Q: The target is a MarR family DNA-binding transcriptional regulator from Streptosporangiales.

Target sequence: MIDSIYHVAMVEGPPRGGLPEGLASLAGFQLSKCGWWMEQRVEEELRPLGIRVRHFLVLAMLDSSGTLSQQDMAGYLLLDPTLMVGLVDDLEERGLCERARDPRDRRRYSVAITEDGRALHRRARAAADRVGDEVFGPLDEEELRVLVRAVGRVMEPFWAEQAVRPRRKSAG

Starting minibinder: VELSEKVKVSRSQLFLTILALNFIAKTGKEYTEDQFRMVFKPFGVSEEIFEYNYSIYKAFIDNR

Structure prediction before any mutation:
Amino acid sequence: MIDSIYHVAMVEGPPRGGLPEGLASLAGFQLSKCGWWMEQRVEEELRPLGIRVRHFLVLAMLDSSGTLSQQDMAGYLLLDPTLMVGLVDDLEERGLCERARDPRDRRRYSVAITEDGRALHRRARAAADRVGDEVFGPLDEEELRVLVRAVGRVMEPFWAEQAVRPRRKSAG
Amino acid sequence: VELSEKVKVSRSQLFLTILALNFIAKTGKEYTEDQFRMVFKPFGVSEEIFEYNYSIYKAFIDNR
Repeated sequence: MIDSIYHVAMVEGPPRGGLPEGLASLAGFQLSKCGWWMEQRVEEELRPLGIRVRHFLVLAMLDSSGTLSQQDMAGYLLLDPTLMVGLVDDLEERGLCERARDPRDRRRYSVAITEDGRALHRRARAAADRVGDEVFGPLDEEELRVLVRAVGRVMEPFWAEQAVRPRRKSAG
Repeated sequence: VELSEKVKVSRSQLFLTILALNFIAKTGKEYTEDQFRMVFKPFGVSEEIFEYNYSIYKAFIDNR
């Protein structure tokens, strides 16, 4: 049974005299579109650089930390090791990082960012900064602070769903 | 969990925070503080912004 009070309210009709119809619906719709738009905008700005957001994150980690093993990066990011290998392969093919055998253990690979990788990371970071300025440009500092706080509180139930938790708490 | 009135929030830091949270969400896994920090560290968000987001995340995970 997937029928719920939500289904009845949303499919069969709005409540009479309850919520301001445009306000509640508009806010939920606008939040969804904002998330989608922000993702599209950053991917559009990264596309000329030939990388995706996951590549950007890996480059950022390497630039910040210097040299990391593939296993350690997968562990820090909680990514499937096969997915991590693919990301590193993509970057290495473009000369953005280099793998080398760990001098202390030939069976392991360490990954180091190259000069080209650092340069691309800086360009990707600048692109992300421009998207942030564009997306949030209409807001002043006080509005930004309120948004950060409000979004954080709204997202609390989402973390429960991602952790695969019992649903009895997700309603509250 | 409260954010200080004196915390400065830049447009860039907000966007990078969103990227970090989206990455964490897409993994579907529970992060330790160190792992959560490793996701945020490369983006250079302020320590105050990091602590605010982690405190919400931690409280949520603890109260599941």

A: All structures and outcomes here are computed predictions, with no experimental confirmation.

Q: What does T27→S do in the binder's first helix?

A: It is predicted to be damaging, so the starting design remains the parent. Neither version has a reliable placement on the target, so contacts cannot explain the difference.

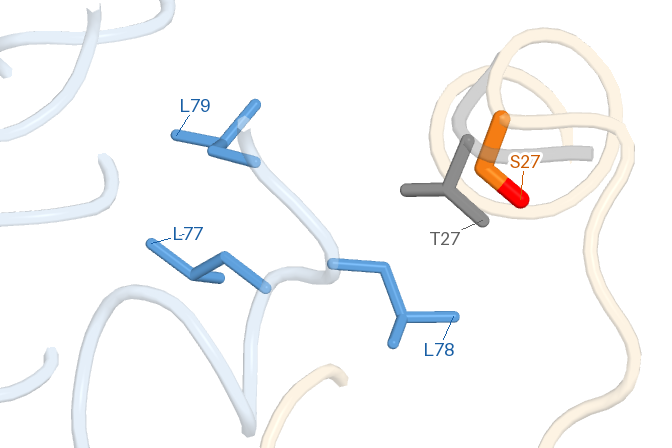
T27→S near target L77, L78 and L79, with the old side chain in gray, the new one in orange and target residues in blue. Each close-up shows one of several predicted models, with close polar atoms joined by dashes; only those that persist from model to model count as bonds in the text.

Q: What about P42→V, in the second helix?

A: This is predicted to stabilize the complex greatly, and the design becomes the parent. The binder now has a defined placement, with its V42 against target L57, A60 and M61 and that residue's backbone hydrogen-bonded to target R125. Proline lacks the amide hydrogen used in helical hydrogen bonding, so removing it may let this helix settle against the nonpolar patch.

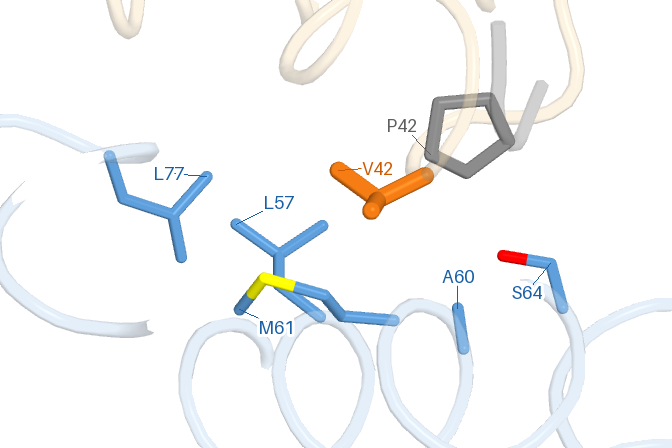
P42→V with target L57, A60, M61, S64 and L77.

Q: How does A25→F fare in the first helix?

A: It is predicted to destabilize the complex and is dropped. Neither residue makes a consistent target contact in this comparison. The ring may be too bulky for the position, but the contacts do not establish that.

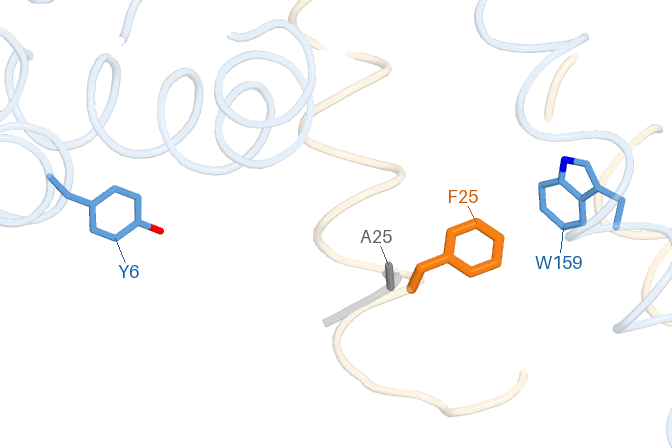
A25→F beside target Y6 and W159.

Q: And L14→A, in the same helix?

A: The change is predicted to be advantageous and is carried forward. Leucine touches target F136, L144 and V148, while alanine keeps F136 and L144. The binder shifts, and the backbones of its L3, S4 and V7 gain hydrogen bonds to target R145. Hydrogen bonds from binder N22 to target E39 and from binder Y31 to the target L77 backbone are lost. The smaller side chain may allow a better overall fit.

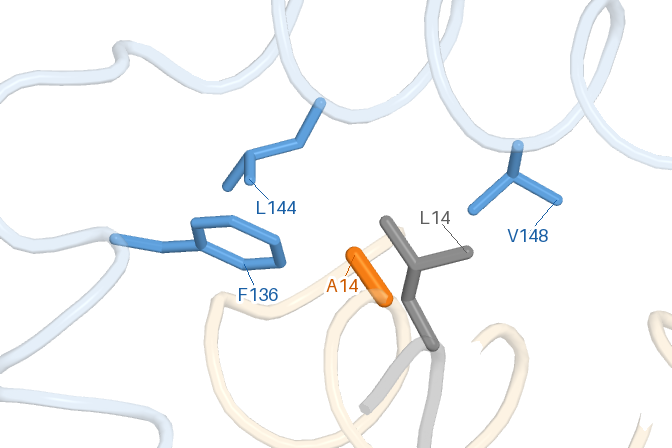
L14→A with target F136, L144 and V148.

Q: What happens with F60→A, in the third helix?

A: A more stable complex is predicted, making this design the parent. Phenylalanine lies against target E156, W159 and A160; alanine retains W159 and A160. Elsewhere, binder L3 meets target V148, and binder S12 and N22 hydrogen-bond to target D129 and E39, respectively. Binder V7, V9 and A14 lose their respective contacts with target R145, V148 and L144. Removing the ring may ease crowding, though the benefit could also come from these wider adjustments.

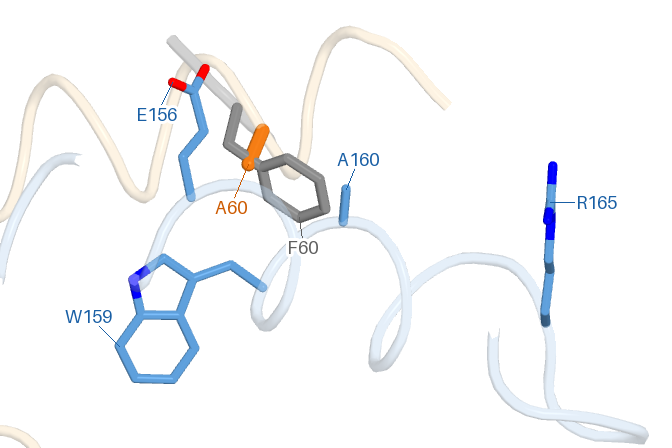
F60→A among target E156, W159, A160 and R165.

Q: What is the effect of F23→L, in the first helix?

A: It is predicted to be tolerated, without a gain, so the parent stays. Phenylalanine reaches target L57, L77 and L79, whereas leucine reaches only L57. A smaller hydrophobic side chain appears sufficient at this leucine cluster.

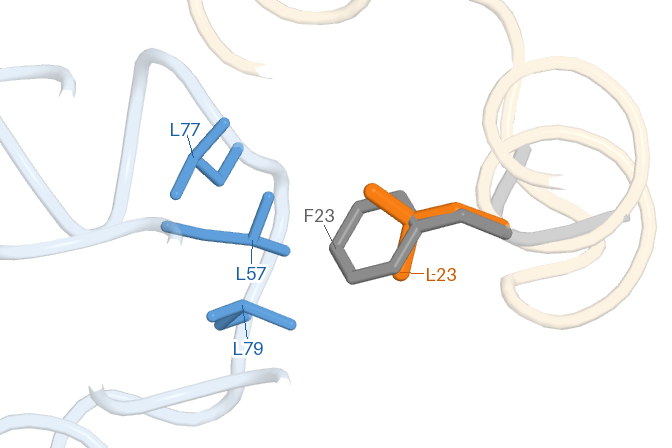
F23→L next to target L57, L77 and L79.

Q: How about I56→K, in the third helix?

A: The prediction is essentially unchanged, and the parent keeps isoleucine. Both residues rest against target G152 and E156. Lysine's hydrocarbon stem may stand in for isoleucine, and no salt bridge to the glutamate appears.

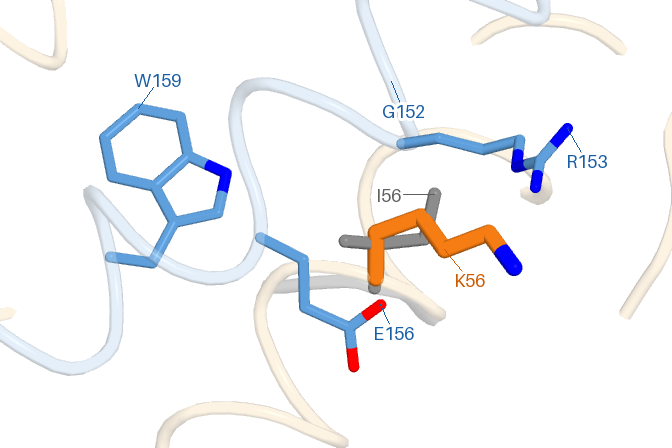
I56→K with target G152, R153, E156 and W159.

Q: What does Q35→N do in the second helix?

A: It is predicted to be neutral and is not kept. Glutamine hydrogen-bonds to the target G75 backbone and touches target Y76 and L78. Asparagine bonds to the backbones of both G75 and Y76 and still touches L78, so either amide seems to suit this stretch of backbone.

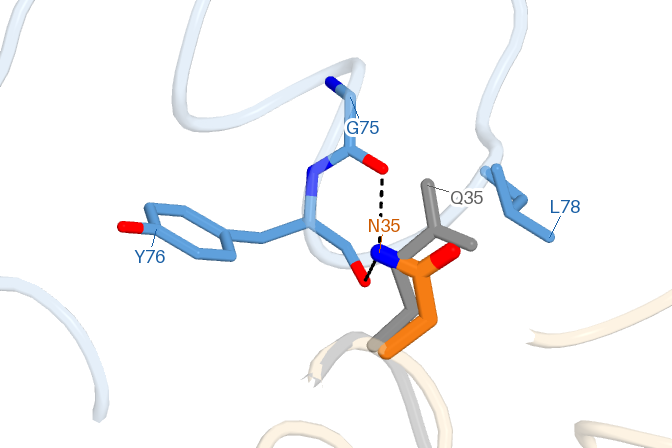
Q35→N alongside target G75, Y76 and L78.

Q: And K8→T, in the loop before the first helix?

A: Predicted stability is about the same, so lysine stays. Either side chain only grazes target E141, which may be why the charge matters little. The hydrogen bond from binder S12 to target D129 disappears without evident cost.

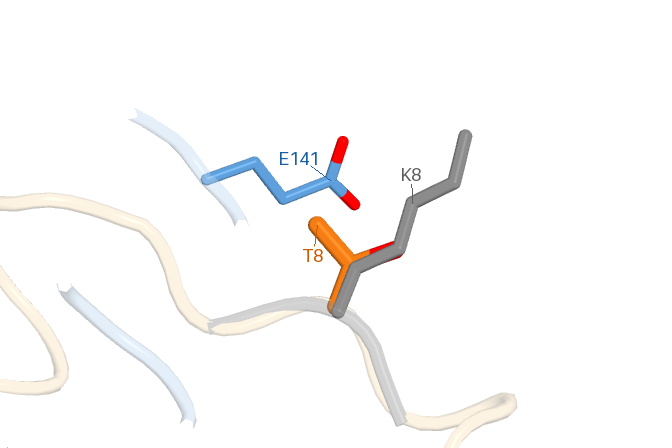
K8→T near target E141.

Q: What comes of K26→N, in the first helix?

A: The change is predicted to be tolerated, leaving the parent in place. Lysine forms a salt bridge with target E39, which asparagine hardly reaches. Such bridges often contribute little when water competes for the charges, and that may apply here.

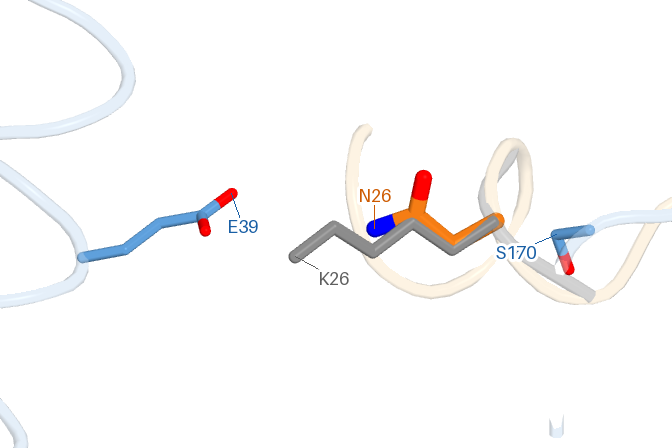
K26→N with target E39 and S170.

Q: How does S12→G fare, earlier in that helix?

A: Neither gain nor loss is predicted, and serine is retained. Serine touches and hydrogen-bonds to target D129, while glycine merely brushes target G132. Binder I61 also gains contact with target A163. The serine's hydrogen bond appears dispensable.

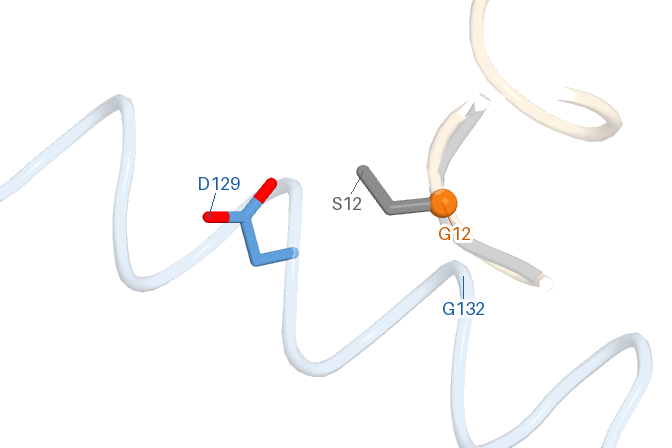
S12→G beside target D129 and G132.

Q: What about I56→F?

A: It is predicted to be neutral, so the parent stands. The ring keeps isoleucine's contacts with target G152 and E156 and adds R153. Binder V7 regains its backbone hydrogen bond to target R145, and binder V9 replaces L3 against target V148. Since lysine fares similarly, this position seems to accept quite different side chains.

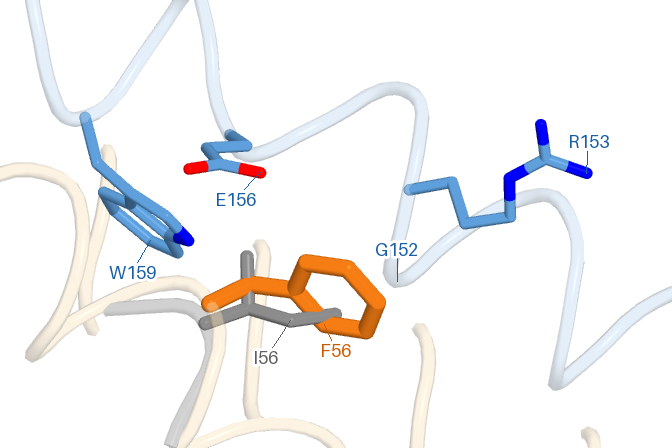
I56→F among target G152, R153, E156 and W159.

Q: What happens with V42→L in the binder?

A: Leucine is predicted to be tolerated but is not adopted. It preserves valine's contacts with target L57, A60 and M61 and the backbone hydrogen bond to target R125, so the patch seems to have room for it. Binder M38 loses contact with target M61, as does binder R64 with target A163.

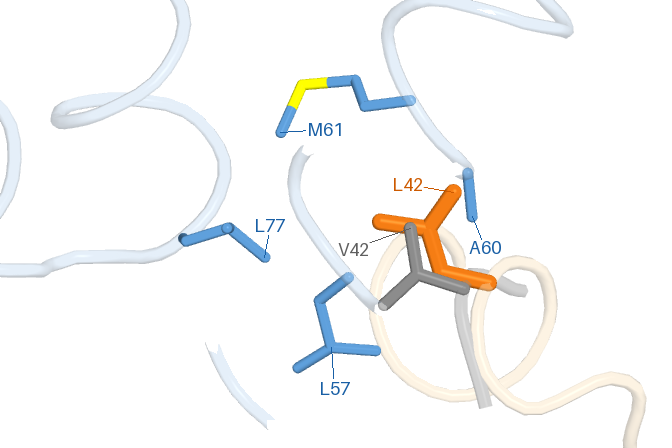
V42→L with target L57, A60, M61 and L77.

Q: And V42→A at that position?

A: The complex is predicted to be about as stable, and valine stays. Alanine touches only target L57. The backbone hydrogen bonds from binder positions 42 and 43 to target R125 are lost, while binder K41 gains a hydrogen bond to target S64. With alanine, valine and leucine comparable, the large earlier gain probably owes more to removing proline than to filling the patch.

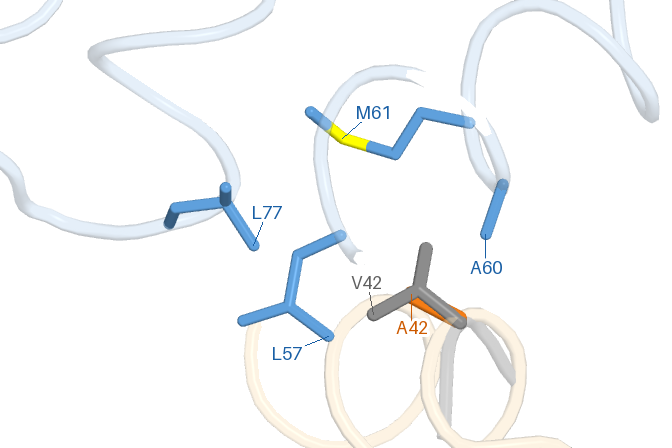
V42→A next to target L57, A60, M61 and L77.

Q: What does L19→M do in the first helix?

A: It makes no appreciable predicted difference and is left out. Leucine scarcely reaches target V42, whereas the longer, flexible methionine settles against it. That added nonpolar contact is apparently too modest to matter.

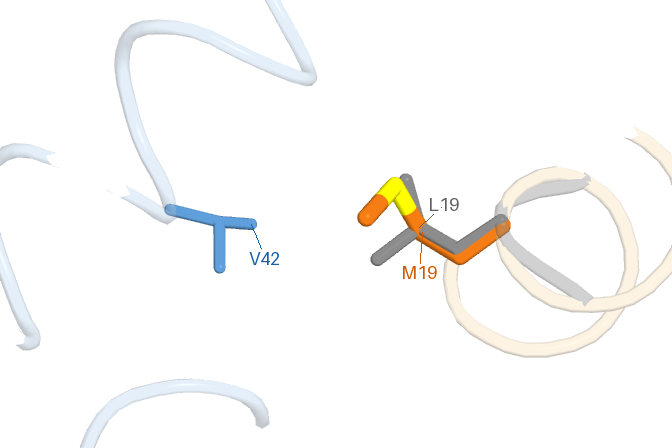
L19→M beside target V42.

Q: How about E51→Q, in the third helix?

A: A neutral result is predicted, so the parent keeps glutamate. Neither residue consistently engages the target, which fits the lack of response to removing the charge.

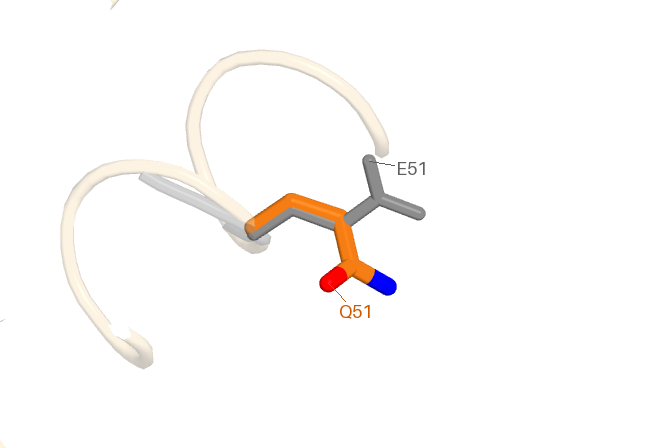
E51→Q, with no target residue near enough to be drawn.

Q: What is the effect of L21→I, in the first helix?

A: Isoleucine is predicted to be tolerated, with no change of parent. Leucine lightly brushes target V151 and W159, while isoleucine sits against M155 and W159. Binder K8 gains a salt bridge to target E141, and binder S12 loses its hydrogen bond to target D129. These differences may offset each other or simply be small.

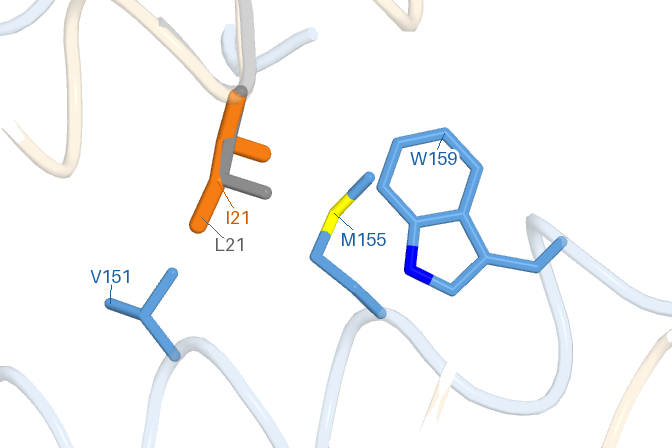
L21→I with target V151, M155 and W159.

Q: And S12→H?

A: This is predicted to leave stability much as it is, and serine stays. Where serine engages only target D129, histidine touches D129, G132 and D133, hydrogen-bonding to D133 through both side chain and backbone. Binder L19 gains contact with target M38, but binder N22 loses its hydrogen bond to target E39. As glycine does about equally well, side-chain contacts here seem to add little.

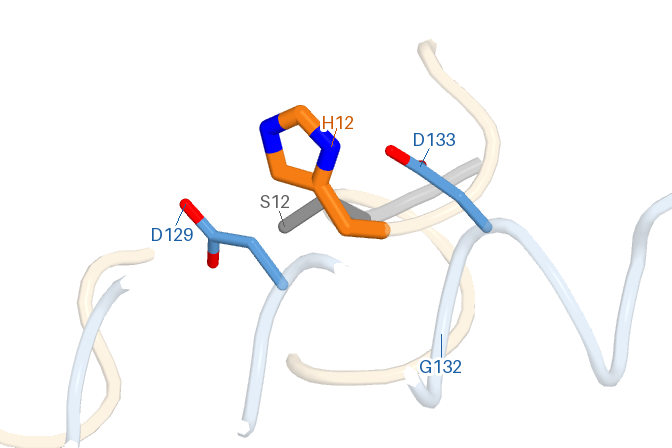
S12→H near target D129, G132 and D133.

Q: Which design is best overall?

A: The one carrying L14→A/P42→V/F60→A. Its complex is predicted to be far more stable than the starting one, and its interface is modelled with confidence.

Final sequence: VELSEKVKVSRSQAFLTILALNFIAKTGKEYTEDQFRMVFKVFGVSEEIFEYNYSIYKAAIDNR

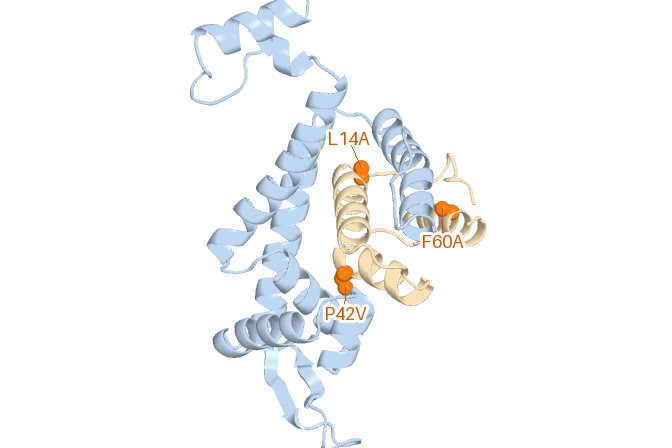
The whole final complex, with the target in pale blue, the binder in pale orange and the side chains that differ from the start as orange spheres.

Q: What does this target want from a binder?

A: The predictions favor a broad hydrophobic face with small residues at selected positions. In the first helix, binder F15 lies among target M38, V42, V131, G132, V135 and F136, supported by binder I18, while binder R11 hydrogen-bonds to the backbones of target F136, G137 and L139. In the second helix, binder V42 and F43 cover the patch around target L57 and bond through their backbones to target R125, and an amide at binder position 35 meets the target G75 backbone. Binder I24, A25, Y57 and A60 gather around target W159. Of these binder residues, R11, F15, I18, I24, F43 and Y57 are never varied, so their importance is inferred from contacts alone.

The clearest predicted preference is to avoid proline at binder position 42, where alanine, valine and leucine all serve. Alanine is favored over leucine at 14 and over phenylalanine at 25 and 60. Threonine is favored over serine at 27, though only in designs without a reliable placement. Binder positions 8, 12, 19, 21, 23, 26, 35, 51 and 56 accept the alternatives tried, and extra contacts there bring no clear benefit. Overall, the predictions favor keeping the hydrophobic face and a proline-free second helix, while avoiding bulk at binder position 14, beside target F136, and at 25 and 60, beside target W159.